Q: The target is a bacterial NIPSNAP domain-containing protein: MPTVQLRRYEIEDGQMDVFLPYWKKLIEQREKFGFRVVFAYVDETNNDIVWAVEHDGDFAAAEAEYFHSSERAAALIGAPLVMKGIKVGMASRVV

The starting nanobody, numbered sequentially like the target, is: QWQLVESGGGLVQAGGSLRLSCTASGFIYDTEFEGWYRQTAGNEREWVALILPSGATLYADSVKGRFTISRDNAKNTVYLQMNSLKPEDTAVYYCTALVQEKRNYLRQYWGQGTPVTVSS

Co-folded model of the target and the binder:
């Protein structure tokens, strides 16, 4: 069973449209390291983006490789000024 | 509460140098990135430089080769060395950090800003 990580990004009011193109650019680079997006939704009530990513292999090792990659570094250009915070958690499938 | 305090700004002649400092209080947690942004009158904040946990540094094209970001872990301080300053570098400079506040929660903090004026 793949390892799943759940992520919630808290975004400044009115700034989701600024954030989403940056988020998509980062995701494209993360996918090159064996990650797949399970879902991604804007939580319109709380002005958050909630998304999950999975990996079949060693999740921690792949994440470390991605975090040290030139692909991630390049994608961080123009890193968001509009994010308040991030929740990250490991998840188990129940259905 | 985490705080970021900038210092080192001021007035400098074109071609001169300044070193900005950003010191974190209560730097007990990990960071995901630290960096500098700047804002000119009538414009959005723009990215200047980032330093990553790996030690990798990234720069905006407009400052590449002139600015250097570095970190002194012992002092919980990030520096921006700004050389060969141009009038176009005039801005309020903000430091930022994405800081782990709890086991699974990160928060982005901003300094109050430090003005830099580069005169011709």
């Amino acid at each position: 069973m793949p390892t799943v990580q759940l992520r919630r990004y808290e975004i400044e009011d009115g700034q989701m449209d600024v954030f989403l193109p940056y988020w998509k650019k980062l995701i494209e680079q993360r996918e090159k390291f064996g990650f797949r997006v399970v879902f991604a939704y804007v939580d319109e009530t709380n002005n958050d983006i909630v998304w999950a990513v999975e990996h079949d292999g060693d999740f921690a090792a792949a994440e470390a490789e991605y975090f040290h990659s030139s692909e991630r570094a390049a994608a961080l250009i123009g890193a968001p000024l509009v994010m308040k915070g991030i929740k990250v958690g490991m998840a188990s499938r129940v259905v | 509460q985490w705080q970021l305090v900038e210092s080192g700004g001021g007035l400098v002649q074109a071609g001169g140098s300044l070193r900005l400092s950003c010191t974190a209080s209560g730097f007990i947690y990990d960071t995901e990135f630290e960096g500098w942004y700047r804002q000119t009158a009538g414009n959005e904040r723009e990215w200047v430089a980032l330093i990553l946990p790996s030690g990798a540094t990234l720069y905006a094209d407009s400052v590449k080769g002139r600015f250097t970001i570095s970190r002194d872990n012992a002092k919980n301080t990030v520096y921006l060395q700004m050389n060969s300053l141009k009038p176009e570098d005039t801005a309020v400079y903000y430091c930022t950090a994405l800081v782990q506040e709890k086991r699974n929660y990160l928060r982005q903090y901003w300094g109050q800003g430090t003005p830099v004026t580069v005169s011709s």

A: The structures and effects discussed here are a model's predictions, plausible but never measured.

Q: In the binder's CDR3, L98 grazes target I86, and N104 shares a backbone hydrogen bond with target V88. Does the L98M/N104Y mutant gain or lose affinity?

A: It loses a great deal of predicted affinity. No reliable pose emerges, so contacts cannot explain why.

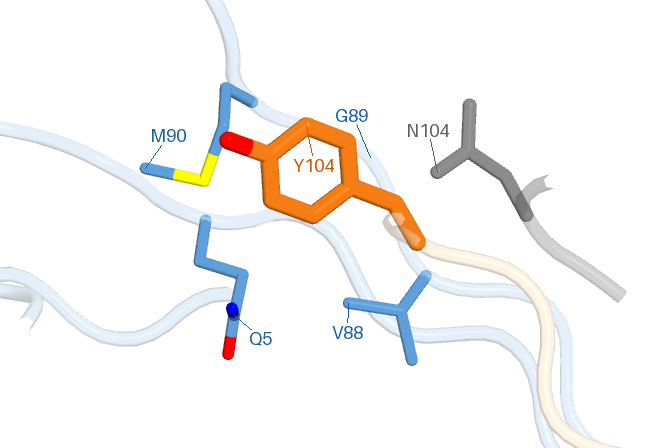
N104Y near target V88, G89 and M90, with the old side chain gray, the new one orange and target residues blue. Throughout, dashed lines are the polar contacts of just the one model drawn; only those that persist from model to model count as bonds in the text.

Q: L52 in CDR2 rests against the target's helical A73 and L76. Would you expect L52Y to loosen the binder's hold?

A: Yes, the predicted hold loosens sharply. The binding arrangement becomes uncertain, but tyrosine's larger ring may fit poorly against the helix.

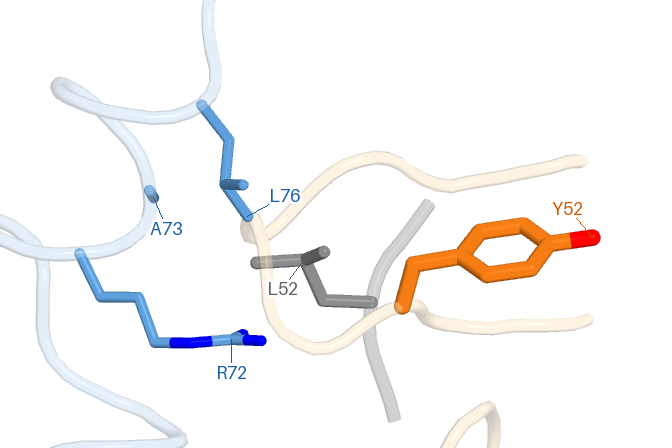
L52Y beside target R72, A73 and L76.

Q: Binder Q108 pairs its backbone with that of target K84. How does Q108R affect recognition?

A: Predicted recognition suffers. Arginine keeps the pairing, leans on K84 and hydrogen-bonds to target M83's backbone, but framework Y37 loses its hydrogen bond to target A79's backbone. That loss may outweigh the local gains.

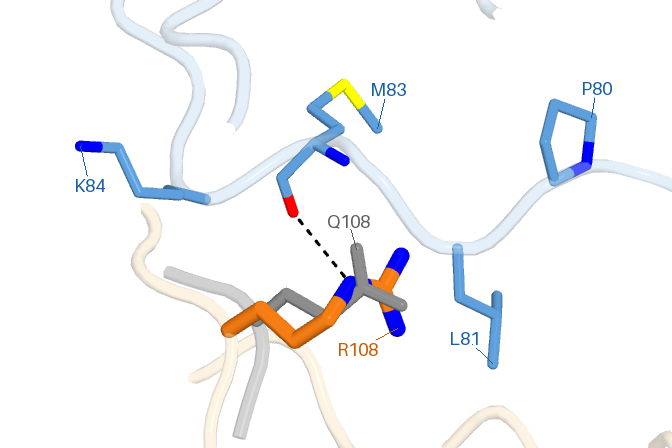
Q108R beside target L81, M83 and K84.

Q: Binder R107 brushes target K84 and G85, beside Q108's backbone pairing. Is R107W with Q108E likely to gain or lose affinity?

A: It is predicted to lose heavily. There is no dependable pose, and the effects of added bulk and altered charge cannot be separated.

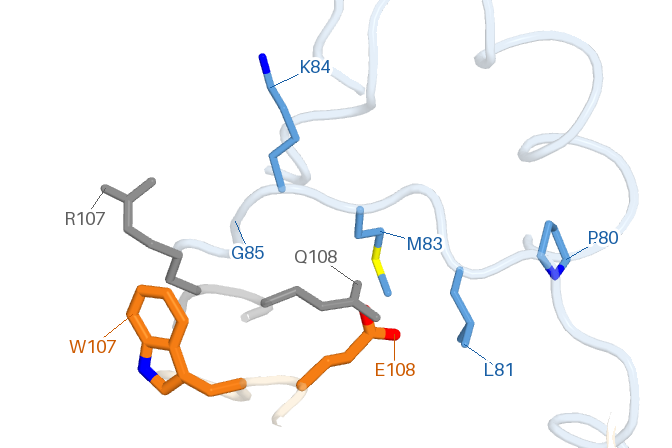
Q108E and R107W near target M83, K84 and G85.

Q: Binder L58 touches target A73, while Y105 hydrogen-bonds to target E10 and lies along G85, I86 and K87. Tell me whether L58I/Y105F gains or loses affinity.

A: Computed affinity falls steeply, with no convincing pose. Isoleucine branches nearer the backbone and phenylalanine lacks the hydroxyl, but which matters is unclear.

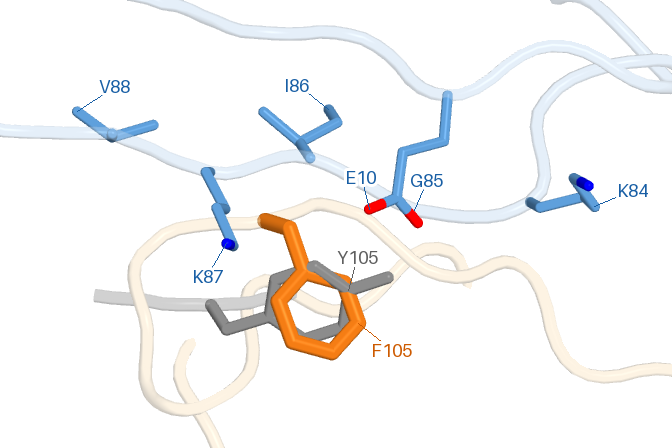
Y105F, overlaid on the baseline pose, near target E10, I86 and K87.

Q: In CDR1, E32 forms a salt bridge with target R72. Binder L106 meets target I86 through packing and a backbone hydrogen bond. Would E32Q/L106I loosen the hold?

A: Yes, the modelled hold loosens. Q32 touches target F67 instead, I106 keeps only the backbone bond, and binder L52 leaves target L76. Lost charge pairing and thinner packing could both contribute.

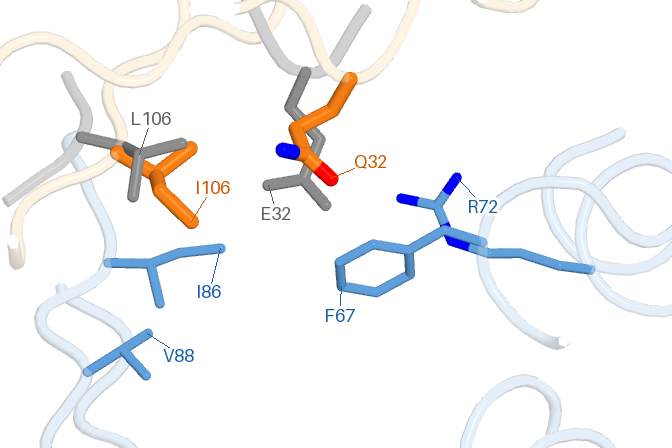
L106I and E32Q with target F67, R72 and I86.

Q: Help me understand R107L, which replaces the binder arginine lightly touching target K84 and G85.

A: Recognition is predicted to suffer, and the binder cannot be placed reliably. Arginine's faint contacts do not explain this; it may help support the loop.

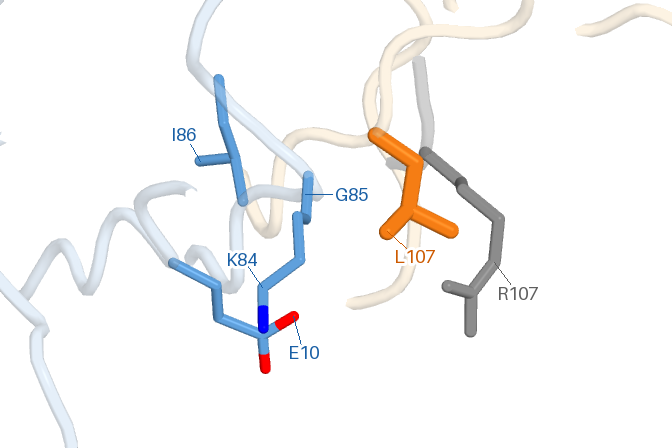
R107L, overlaid on the baseline pose, near target K84 and G85.

Q: Binder L50 just reaches target L76, and Y105 bonds to target E10. Assess the likely affinity of L50Y/Y105F.

A: A large loss is predicted, without a trustworthy pose. A ring at 50 might crowd the helix, though its effect is not isolated.

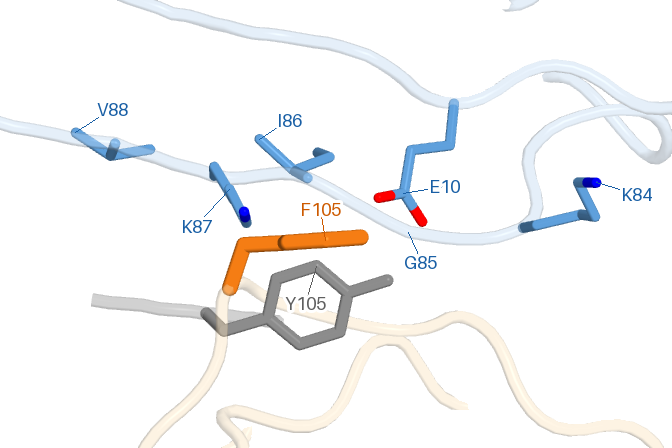
Y105F, superimposed on the baseline pose, beside target E10, G85 and I86.

Q: Binder L58 contacts target A73, and N104 pairs with target V88. Does L58T/N104Q gain or lose affinity?

A: Predicted affinity drops markedly, and the pose is unresolved. Threonine offers less hydrophobic surface and glutamine is longer than asparagine, so either might disturb the fit.

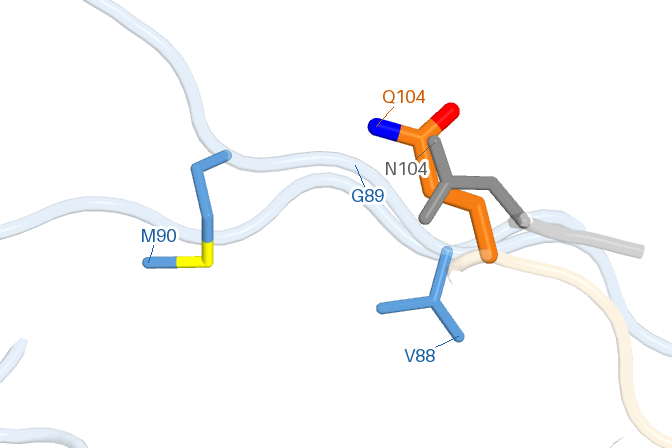
N104Q near target V88, G89 and M90.

Q: Would you expect Y105F/R107E to loosen the hold, given Y105's bond to target E10 and R107's light contact with target K84 and G85?

A: Yes, it is predicted to loosen. The binder shifts, and neither new residue keeps a stable contact. Binder Y37, N104 and L106 lose their hydrogen bonds to the target backbone, suggesting the disruption spreads.

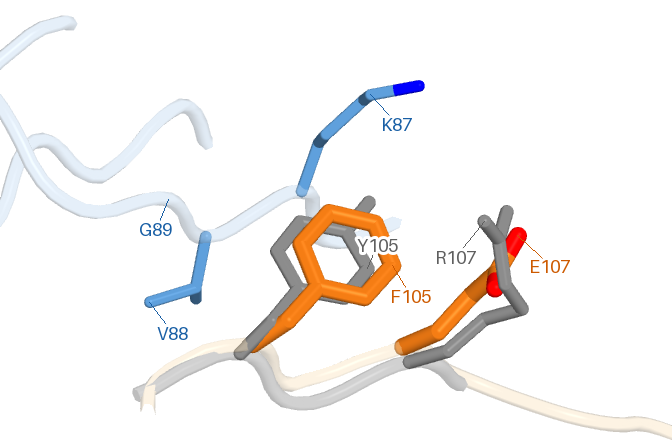
Y105F and R107E near target K87, V88 and G89, with the old binder overlaid on the new pose.

Q: F33 in CDR1 has no consistent contact with the target. What does F33L do to recognition?

A: Predicted recognition improves, making this the baseline. L33 nestles against target L81, as does binder Q108, and binder L58 reaches target L76. The smaller hydrophobic side chain probably lets the surfaces settle together.

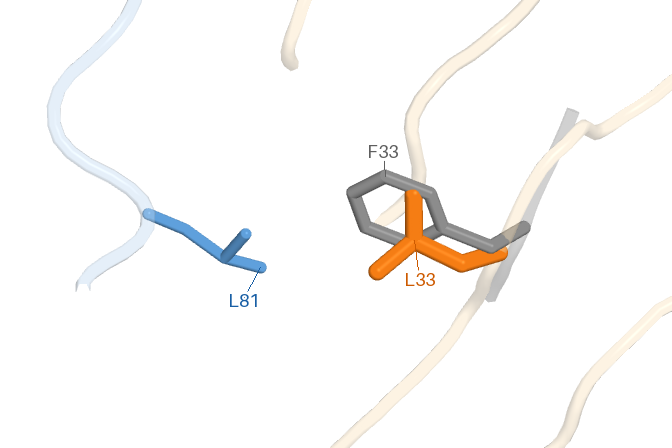
F33L beside target L81.

Q: Binder L52 sits against target A73 and L76, and L98 skims target I86. Is adding L52Q/L98F likely to raise or lower affinity?

A: Expected affinity is much lower, with no clear pose. A polar group on the hydrophobic helix patch could be responsible, as could extra bulk at 98.

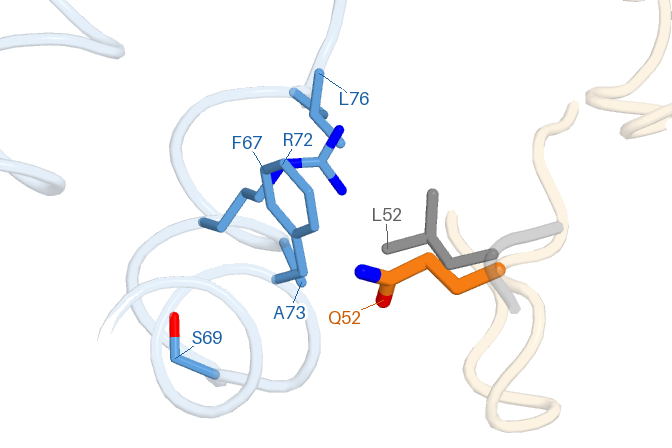
L52Q, overlaid on the baseline pose, near target R72, A73 and L76.

Q: Binder N104 and Q108 touch and pair with target V88 and K84 respectively, and Q108 also meets L81. Does N104G/Q108R gain or lose affinity?

A: The predicted loss is large. Both backbone pairings survive and R108 bonds to target M83's backbone, but packing disappears at both positions. Binder Y37 loses its bond to target A79, as with Q108R alone, while W47 and L58 lose target G78 and L76 respectively. Backbone pairing alone seems insufficient.

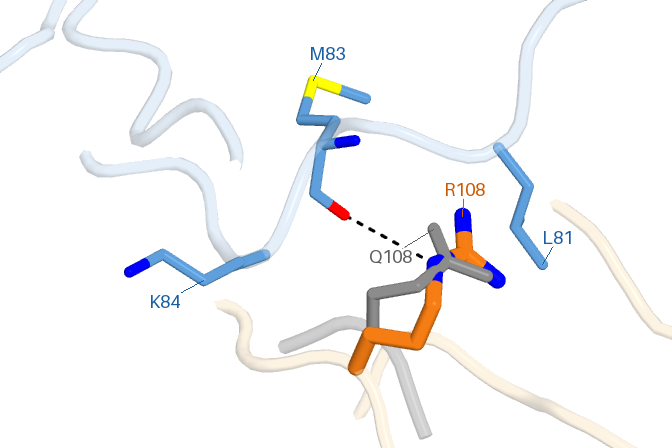
Q108R near target L81, M83 and K84.

Q: Binder L33 rests on target L81, and L98 grazes target I86. Would L33M/L98I loosen the hold?

A: Yes, the computed hold weakens greatly. M33 moves to target L76, and I98 brushes target M83. Binder L58 and L106 lose packing, and Q108 loses its backbone bond to target K84. Shape apparently matters even among hydrophobic residues.

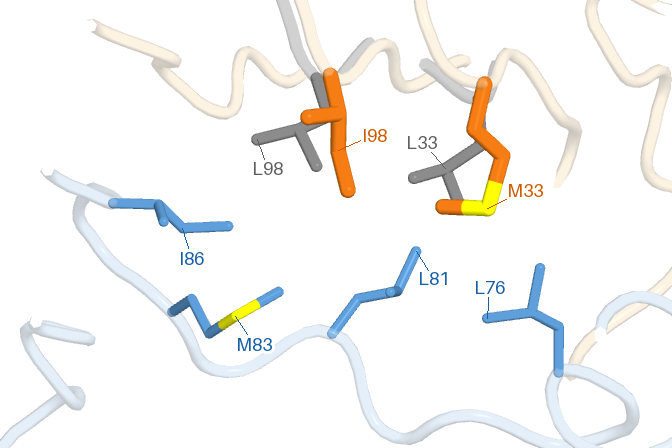
L33M and L98I with target L76, L81, M83 and I86.

Q: A56 in CDR2 makes no lasting contact, while L106 touches and pairs with target I86. How does A56V/L106Y affect recognition?

A: Modelled recognition improves, and both mutations join the baseline. V56 just reaches target A73, while Y106 keeps the backbone bond but loses the I86 packing. These contacts do not clearly explain the gain.

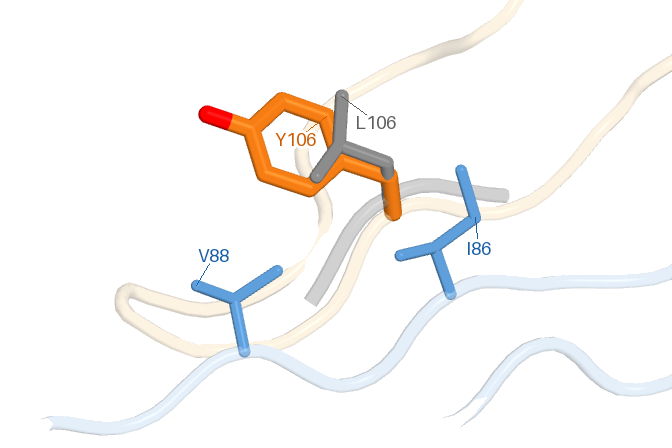
L106Y beside target I86 and V88.

Q: Binder D30 has no stable target contact, and E32 forms the salt bridge with target R72. Assess the likely affinity of D30I/E32D.

A: A gain is predicted, and both mutations carry forward. D32 keeps the bridge and I30 still lacks a steady contact. Binder N104 gains packing with target V88, while Q108 loses it with target K84. The shorter acid or the change at 30 may position CDR1 better.

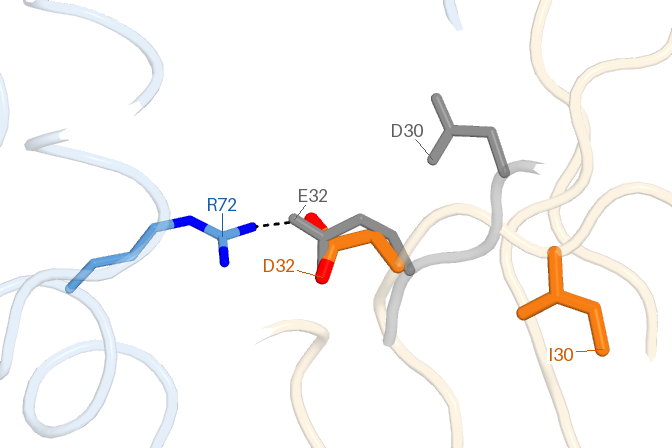
E32D and D30I with target R72.

Q: Binder V56 lightly touches target A73. Tell me whether V56I gains or loses affinity.

A: Neither; predicted affinity is about the same, so the baseline stays. I56 sits more fully against A73, but binder N104 loses its packing with target V88, perhaps an even trade.

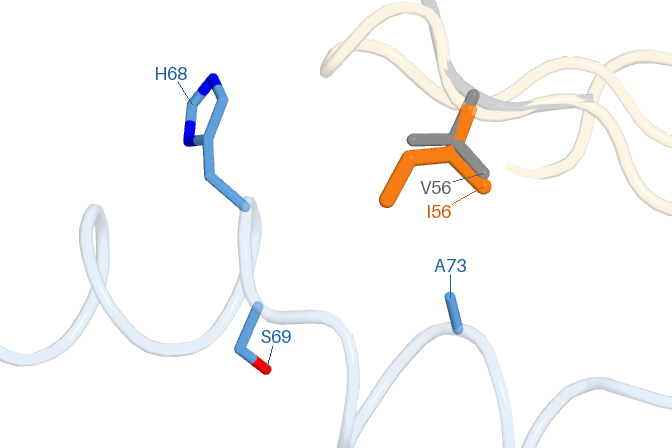
V56I near target H68, S69 and A73.

Q: Binder Y105 bonds to target E10 and covers G85 to K87, while Y106 pairs with target I86 and touches V88. Would Y105L/Y106F loosen the hold?

A: No, the predicted hold is essentially unchanged, and the baseline stays. F106 keeps both contacts, L105 only grazes target I86 and K87, and binder L98 and N104 lose packing. The E10 bond thus seems dispensable here, though the contacts do not explain why these losses cost so little.

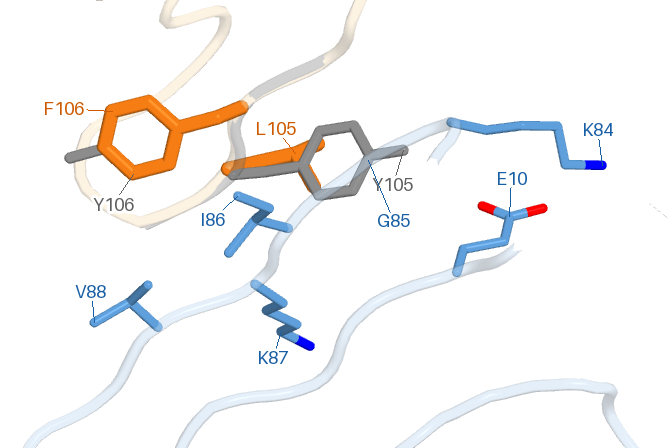
Y105L and Y106F with target E10, I86, K87 and V88.

Q: Which design ranks highest overall?

A: The one carrying D30I, E32D, F33L, A56V and L106Y, with a confidently modelled interface and far better predicted binding than the start: QWQLVESGGGLVQAGGSLRLSCTASGFIYITDLEGWYRQTAGNEREWVALILPSGVTLYADSVKGRFTISRDNAKNTVYLQMNSLKPEDTAVYYCTALVQEKRNYYRQYWGQGTPVTVSS

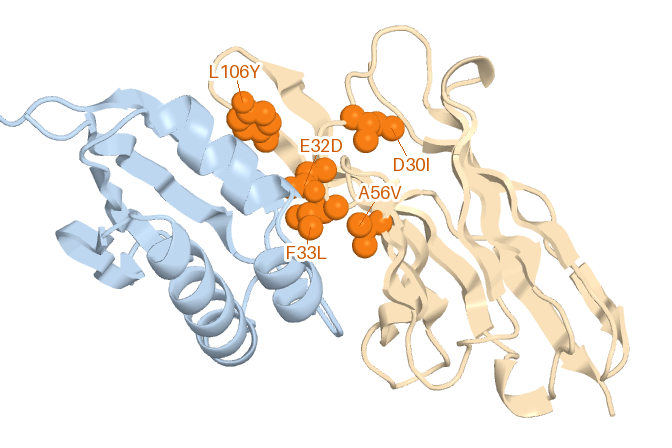
The final complex, with the target pale blue, the binder pale orange and side chains that differ from the start as orange spheres.

Q: What does this target want from a binder?

A: The predictions favor well-fitted hydrophobic cover over the target's helix and loop from A73 to L81. Binder leucines 33, 52 and 58 supply it with framework Y37, W47 and W110, and Y37 also bonds to target A79's backbone. They also favor an acid at binder 32 facing target R72.

Along the target strand, binder N104, Y106 and Q108 make backbone bonds with V88, I86 and K84 respectively, supported by packing from binder L98 and Y105. An aromatic residue suits 106, and either valine or isoleucine suits 56.

The predictions disfavor phenylalanine at binder 33, tyrosine at 52, leucine at 107 and arginine at 108. Y105F and changes at 50, 58, 98 and 104 also fare poorly, but appear only in double mutants, so their individual cost is uncertain.